Tuning a minibinder against the response regulator MprA

The starting design is a 77-residue minibinder that lays a helix across MprA, a bacterial response regulator, with nearby loops and a strand adding contacts at the edges. Every verdict on binding below, like every structure, is computed rather than measured.

The target sequence is: MAETTILLVDDDDDLLEVNRLALEAAGFGVLIAHHSAEALAIVQQHTIHGIVLDVMMQTRDEGFHLARVLRKTPQTRNVPILMLTGVNAESARQGHPLRLSDDDRDEMWLPVDRFLDKPVSPERLIAMLRELLGE

The starting binder is: SNKNLEELPIYETELNGITYILKIIVELDTKDAIVTVTDDDGFTATFTIKYLSLDPIFFEIQIQRVLRKFRKAKAAQ

This is the structural model for those sequences.
Amino acid sequence: MAETTILLVDDDDDLLEVNRLALEAAGFGVLIAHHSAEALAIVQQHTIHGIVLDVMMQTRDEGFHLARVLRKTPQTRNVPILMLTGVNAESARQGHPLRLSDDDRDEMWLPVDRFLDKPVSPERLIAMLRELLGE
Amino acid sequence: SNKNLEELPIYETELNGITYILKIIVELDTKDAIVTVTDDDGFTATFTIKYLSLDPIFFEIQIQRVLRKFRKAKAAQ
Repeated sequence: MAETTILLVDDDDDLLEVNRLALEAAGFGVLIAHHSAEALAIVQQHTIHGIVLDVMMQTRDEGFHLARVLRKTPQTRNVPILMLTGVNAESARQGHPLRLSDDDRDEMWLPVDRFLDKPVSPERLIAMLRELLGE
Repeated sequence: SNKNLEELPIYETELNGITYILKIIVELDTKDAIVTVTDDDGFTATFTIKYLSLDPIFFEIQIQRVLRKFRKAKAAQ
């Protein structure tokens, strides 16, 4: 029986499957959501101990909005949120100088615990989750 | 009006119950912008953005960075 349940929120099915298998092999329970509405339904029905959240899903900024909603939702208000993002790769692809980093975290706008740039190895994802969970 | 300057539509956004009104003027050759922010209390301050993007994700990040500076400026009053 998994003692710690992670919610993965991302619209990329291949990435979800890779990360789900790796997390399950590391001893985590895993629930999957493809967008905000599905994630919010899951958190109403399950105890979640950590959230891995993509920024760009159905809309390019959906993950930012979801992070704020999760911080205002009693069931997840104190649950660590790790944000995975393709924003920096997309900025580089467009030749734009913007780089999103941990310095952009903000209690009002971007209340997440950490960022990782996609692509991220499953090993690094697991290590960061354990750090955030105090394991 | 200045042919190298464009005033964007008034941008309104709300964060944690506070409404911000942003007047954004973009220099078209550089994409640098001057942003004047006013909040619910009428506090007003002006900031710059280098290389403003209208891509929704980049725009939101750039605007929120300005709003963070604005909140710090207001708190320092």

The binder's I57, F58 and I61 cover a largely nonpolar patch that includes MprA's F64, V87, L98 and L100. Further along the helix, the binder's R65, R68 and R71 meet an acidic stretch containing the target's D103, D104 and D106. Each variant is compared with the parent sequence, meaning the best design up to that point.

1. Binder I18 only grazes target M108, while binder F58 nestles among target V87, E90, S91, Q94, H96 and L98. Do I18G and F58K together do anything to binding at all? Yes, they are predicted to weaken it greatly. G18 has no stable contact, and K58 keeps only target S91, L98 and Q94. A charged chain probably fills the ring's space poorly, though glycine may also loosen its strand.

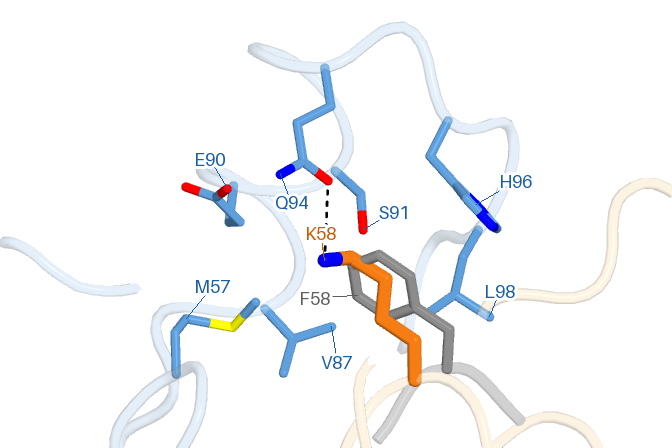
F58K beside target V87, S91, Q94 and L98, with the old side chain gray, the new one orange and target residues blue. The close-ups each come from a single predicted structure, whose polar contacts are dashed; some don't hold up in repeat predictions, and the text doesn't count them.

2. What's the likely effect of F58Y alone, which adds a hydroxyl to the binder ring in that same pocket? Likely a large loss in predicted binding. Y58 hydrogen-bonds to the backbone of target S91 but leaves E90 and Q94, and binder D55 loses its hydrogen bond to target Q94. The pocket seems unable to take the hydroxyl without disturbing its rim.

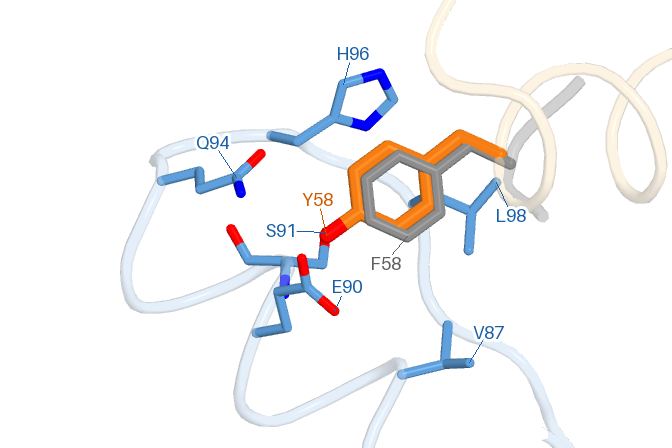
F58Y among target V87, E90, S91, Q94, H96 and L98.

3. Binder S53, in a loop, brushes target H96, and binder R71 forms a salt bridge with target D106 while resting on M108. Is a variant with S53A and R71E expected to bind less well than the parent sequence? Yes, weaker binding is predicted. A53 settles against target H96, but E71 holds no lasting contact. Placing an acid near the target's acidic stretch is the likelier culprit, though the changes are not separated.

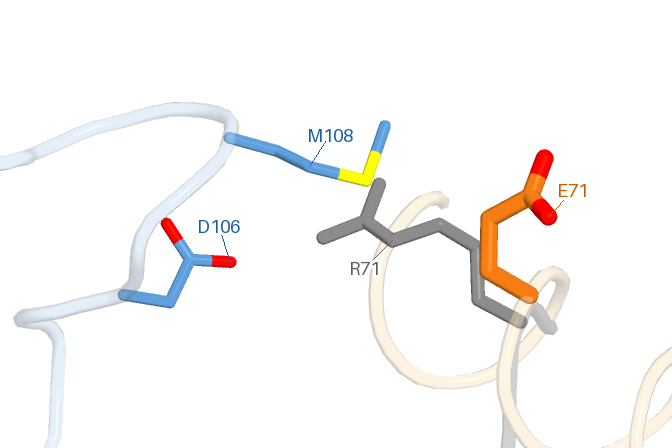
R71E beside target D106 and M108.

4. Binder Y20, on a strand, skims target M108, while binder E60 on the helix hydrogen-bonds to target W109 and sits near the like-charged D61. Are Y20W and E60Y deleterious to binding? No, the pair is predicted to be advantageous, and both enter the parent sequence. W20 rests on target M108, and Y60 lies against target F64, H65 and W109, with a hydrogen bond to target R68. Relieved repulsion and added aromatic packing may both contribute.

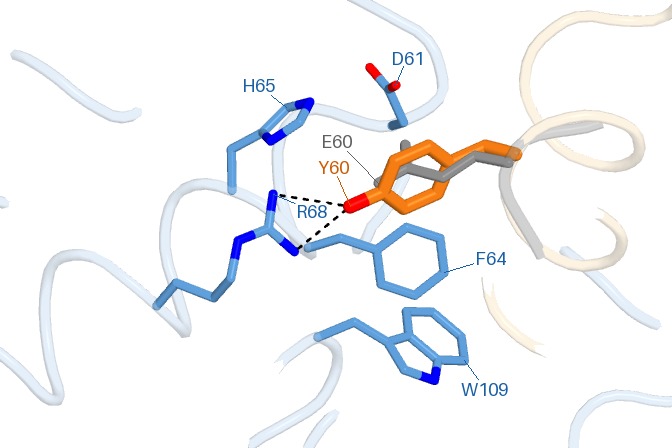
E60Y with target D61, F64, H65, R68 and W109.

5. Binder S53 now leans on target H96, beside the pocket that holds binder F58. Is the effect of S53L with F58R on affinity positive, negative or null? Strongly negative, by prediction. L53 reaches target H96 and L98, while R58 hydrogen-bonds to target S91 and Q94 but gives up V87, E90 and H96. The new polar bonds apparently cannot replace a buried ring.

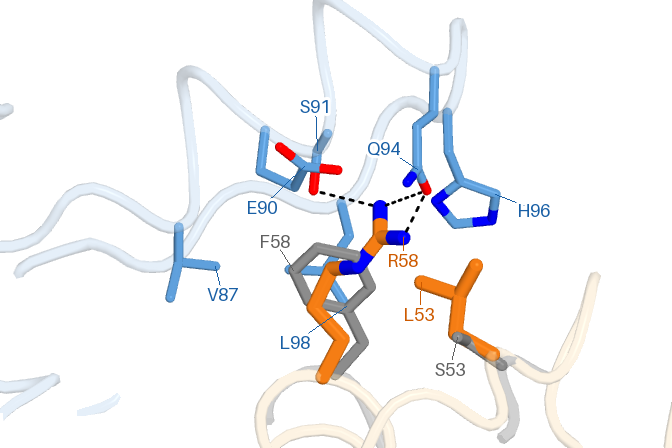
F58R and S53L near target S91, Q94, H96 and L98.

6. Binder Y60 sits against target F64, H65 and W109, and binder R68 engages target D106 and the backbone of D103 and R105. Do Y60M and R68M affect binding? Yes, they weaken it in the model. M60 retains only target F64, and M68 merely rests on target D106. Both positions lose their polar bonds, so either could account for the decline.

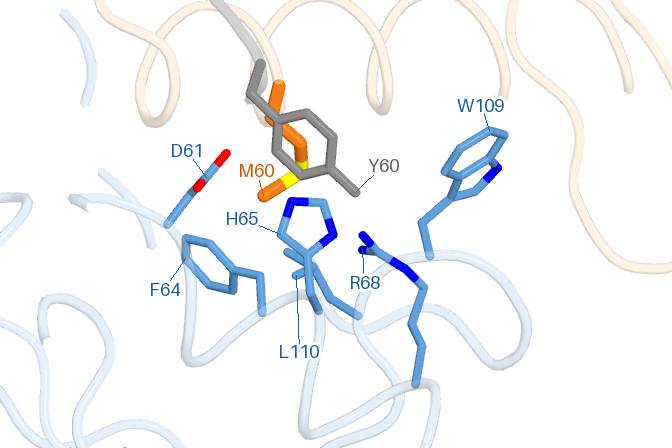
Y60M near target F64, H65, R68 and W109.

7. Binder R65 pairs with target D104 and hydrogen-bonds to the backbone of R99. What's the likely effect of R65F, combined with Y60W at the tyrosine facing target F64, H65 and W109? A large loss of binding is expected. F65 finds nonpolar neighbors in target L98, L100 and W109 but cannot make the arginine's bonds, and W60 loses target H65 and the hydrogen bond to target R68. Lost polar pairing and extra bulk are both plausible causes.

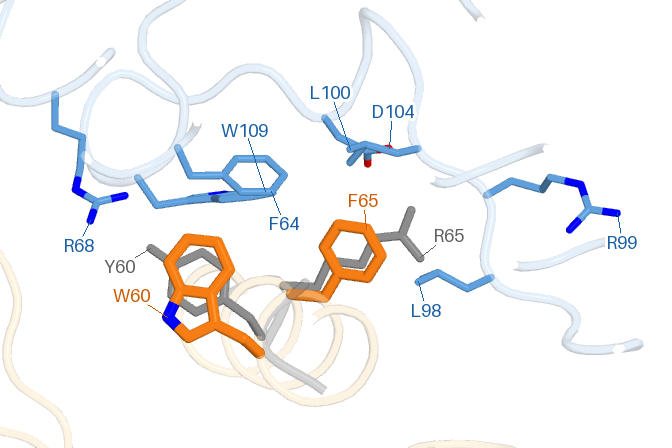
Y60W and R65F with target F64, R68, L98, R99, D104 and W109.

8. R65K keeps a positive charge where the binder meets target R99 and D104. Is this variant expected to bind less well than the parent sequence? Yes, that is the prediction. K65 preserves both the salt bridge and the backbone hydrogen bond, so its own contacts do not explain the loss. Knock-on shifts may matter, since binder D55 loses its bond to target Q94 and binder Q62 leaves target L98.

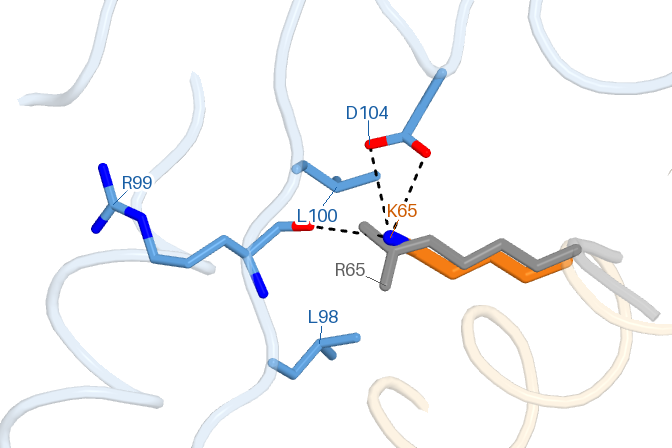
R65K beside target L98, R99, L100 and D104.

9. Binder F58 fills the pocket by target V87 and L98, and binder I61 covers target F64, L98, L100 and W109. Is F58N with I61L deleterious to binding? Yes, severely so in the prediction. The variant cannot be placed reliably on MprA, leaving no contacts to read. A small polar residue at 58 probably undermines the nonpolar core, though leucine's different shape may add to the damage.

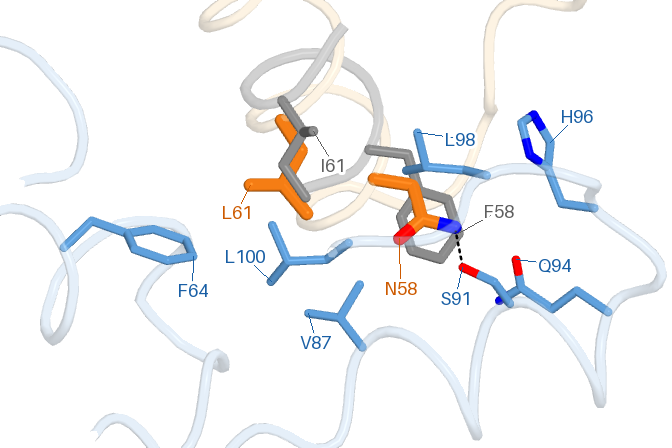
F58N and I61L with target F64, V87, H96, L98 and L100.

10. Binder I57, near the start of the helix, touches target R60, D61 and F64. Is the effect of I57V on affinity positive, negative or null? The computed effect is positive, and V57 joins the parent sequence. Valine keeps target R60 and F64 and trades D61 for V87. Being one carbon smaller, it may seat more comfortably on the nonpolar patch, although a few contacts elsewhere drop away.

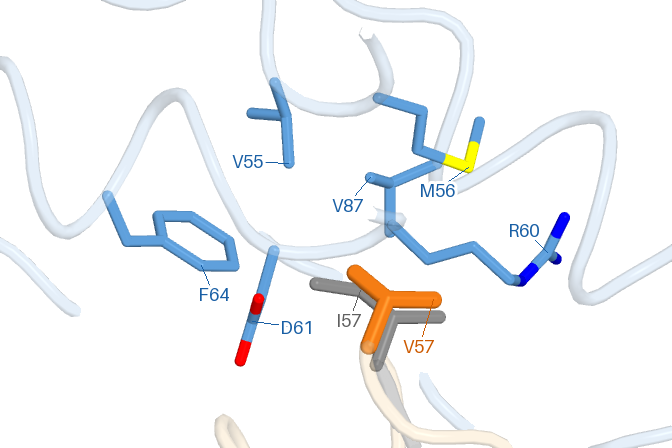
I57V among target R60, D61, F64 and V87.

11. Binder R71 still bridges to target D106 and lies on M108. Does R71V alone do anything to binding? Yes, it sharply weakens predicted binding. No trustworthy bound arrangement emerges, so the cause is uncertain. Valine has neither arginine's reach nor its charge, and this end of the helix may lose an anchor.

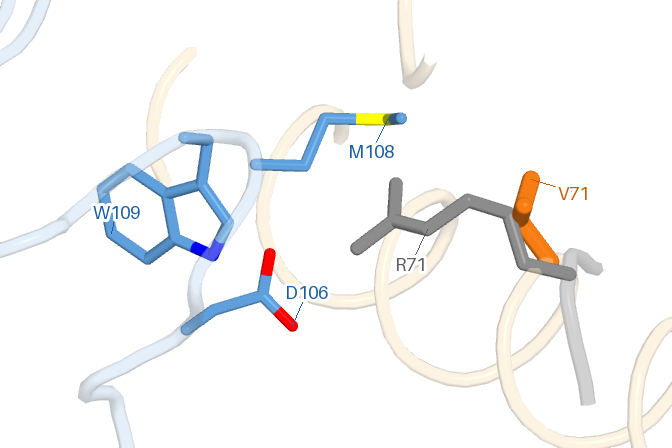
R71V, laid onto the earlier design's pose, with target D106, M108 and W109.

12. Binder D55, in the loop before the helix, pairs with target R60 and hydrogen-bonds to Q94, while binder Y60 contacts target F64, H65 and W109. What's the likely effect of D55E with Y60H? Likely a steep fall in modelled binding. E55 loses the salt bridge and scarcely reaches target Q94, and H60 exchanges target H65 for D61. The longer acid and the smaller ring may each fit less well.

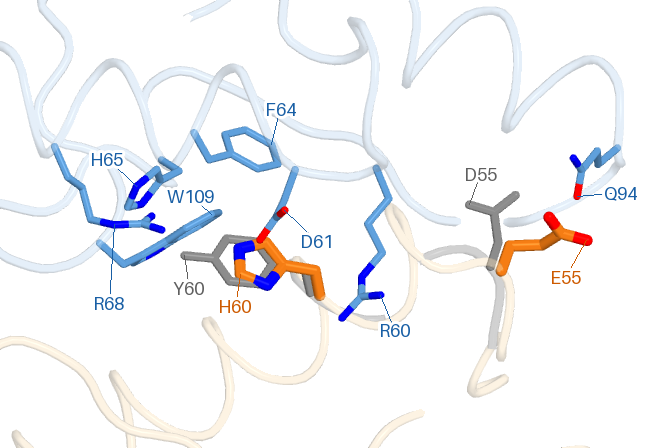
Y60H and D55E with target R60, D61, F64, H65, Q94 and W109.

13. Binder Q62, on the helix, rests against target L98. Is the Q62L variant expected to bind less well than the parent sequence? No, comparable binding is predicted, and the change is not kept. L62 touches the same target leucine, with some contacts gained and others lost elsewhere. Extra hydrophobicity seems to buy little here.

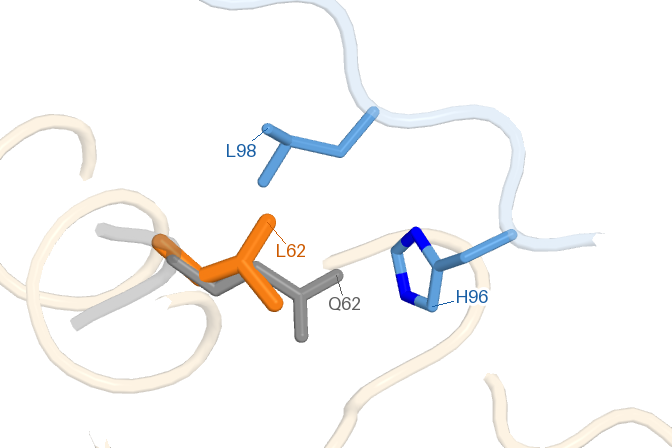
Q62L beside target H96 and L98.

14. Is Y60K, which replaces the binder ring lying on target F64, H65 and W109, deleterious to binding? Yes, it is predicted to be highly deleterious. K60 loses that packing and puts its positive charge close to target R68. Because this change comes alone, it shows that the position matters, probably through both shape and charge.

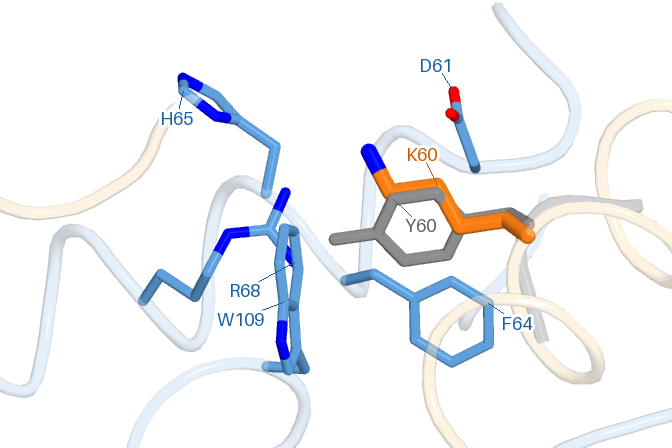
Y60K with target D61, F64, H65, R68 and W109.

15. Binder L15, on a strand, touches target R68, M108 and W109, and binder R71 holds target D106 and M108. Is the effect of L15E with R71H positive, negative or null? Positive for predicted affinity, so both pass into the parent sequence. E15 forms salt bridges with target R68 and K72, and the backbone of binder E14 gains a hydrogen bond to that same arginine. H71 only brushes target M108. The new charge pairs plausibly outweigh the lost one, though neither change is tested alone.

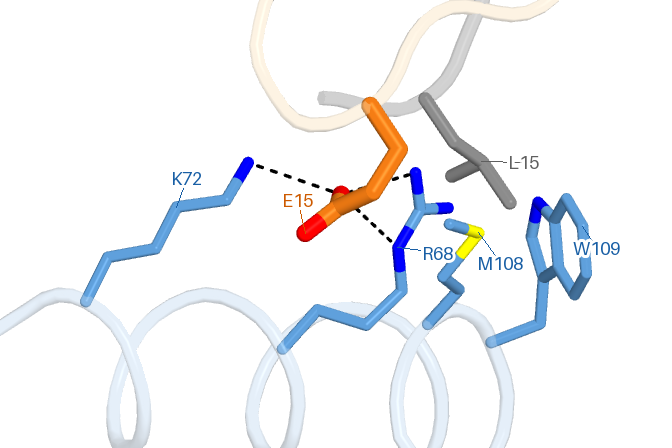
L15E with target R68, K72, M108 and W109.

16. Binder Y60 now contacts target F64, H65, W109 and L110, hydrogen-bonding to target R68 and the W109 backbone. Binder Q62 still meets target L98. Do Y60F and Q62R alter binding? Yes, they greatly weaken it in the model. F60 keeps only target F64 and H65, while R62 stays on target L98. This suggests that the tyrosine's hydroxyl matters, although the added arginine may share the blame.

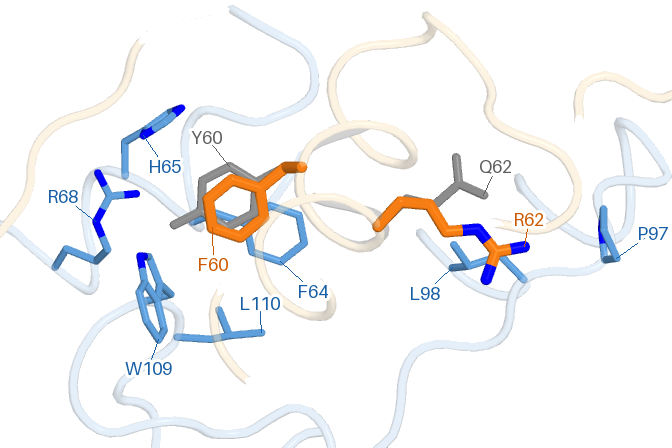
Y60F and Q62R with target F64, H65, R68, L98, W109 and L110.

17. Binder F58 occupies its pocket by target S91, Q94 and H96, and binder I61 sits on target F64, L98 and L100. What's the likely effect of F58Y with I61V? Much weaker binding is predicted. V61 keeps the same partners, whereas Y58 again bonds to the backbone of target S91 and this time leaves Q94 and H96. Given variant 2, the tyrosine could be enough to explain the result.

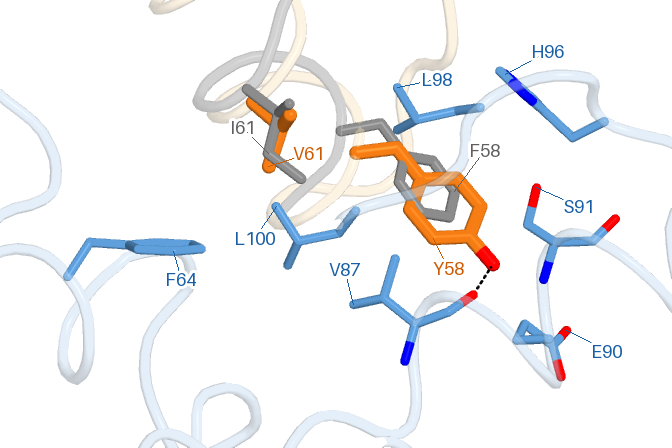
F58Y and I61V among target F64, V87, S91, H96, L98 and L100.

18. Binder V57 contacts target M56, R60, F64 and V87, while binder R68 pairs with target D104 and bonds to the backbone of D103. Is a variant with V57I and R68K expected to bind less well than the parent sequence? Yes, far weaker binding is predicted. I57 swaps target M56 for D61, and K68 hardly reaches the acidic stretch. Undoing the earlier valine gain probably costs something, as may losing arginine's longer, forked side chain.

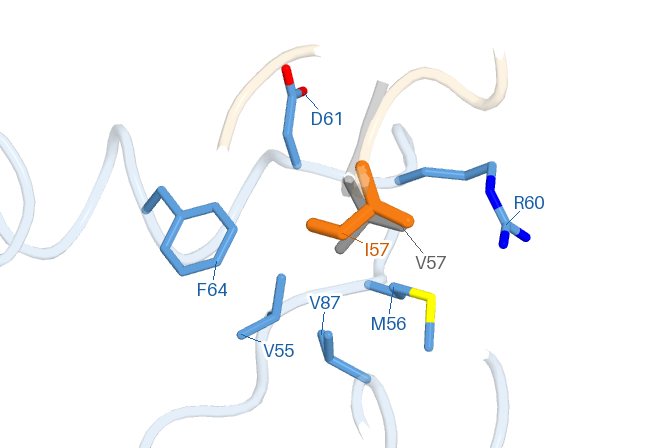
V57I among target M56, R60, D61, F64 and V87.

19. Binder F58 and Q62 both touch target L98, with the ring also reaching target V87, E90, S91, Q94 and H96. Is the effect of F58Q with Q62M on affinity positive, negative or null? The prediction is strongly negative. The variant has no dependable placement on the target. Since leucine is tolerated at binder position 62, losing the phenylalanine is the more probable cause.

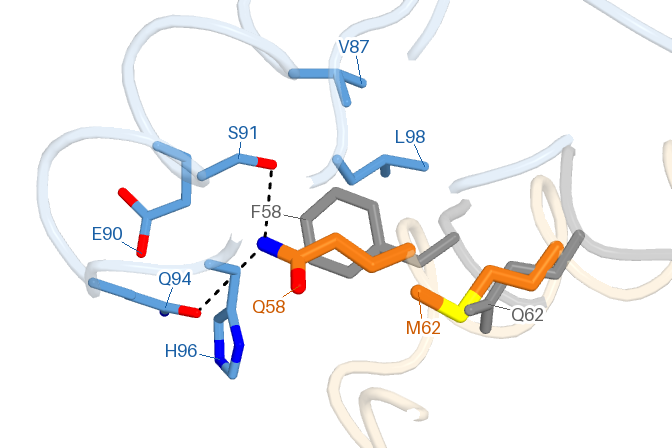
F58Q and Q62M with target V87, E90, S91, Q94, H96 and L98.

The best design overall is variant 15, which carries L15E, Y20W, I57V, E60Y and R71H. Its modelled interface is confident, and it is predicted to bind far better than the starting design.

Its sequence is: SNKNLEELPIYETEENGITWILKIIVELDTKDAIVTVTDDDGFTATFTIKYLSLDPVFFYIQIQRVLRKFHKAKAAQ

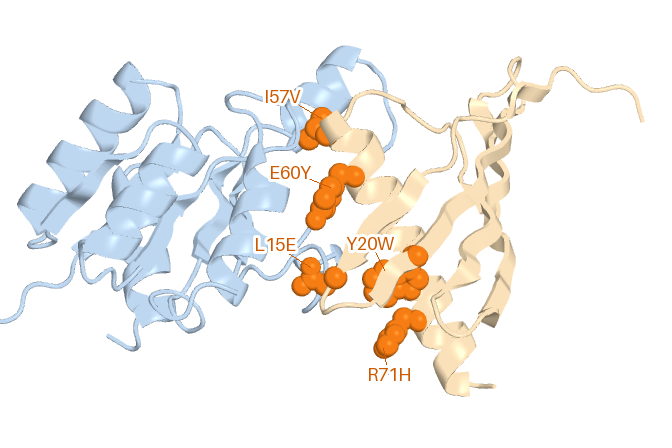
The whole final complex, with the target pale blue, the binder pale orange and the side chains that differ from the start shown as orange spheres.

What does MprA want from a binder? The predictions favor a helix with a closely fitted nonpolar center: phenylalanine at 58 in the pocket by target V87 and L98, valine over isoleucine at 57, and isoleucine retained at 61. At binder position 60 they favor tyrosine, whose ring lies against target F64, H65 and W109 while its hydroxyl can form hydrogen bonds. Tryptophan at 20, which arrives together with that tyrosine, covers target M108 and W109.

Around this center, the predictions favor complementary charges. Binder E15 faces target R68 and K72, binder D55 faces target R60, and binder arginines at 65 and 68 grip target D104 and the nearby backbone. The things to avoid are a polar or charged group at 58, even a single hydroxyl, lysine at 60 or 65 and probably at 68, and valine or probably glutamate at 71, where histidine is accepted alongside E15.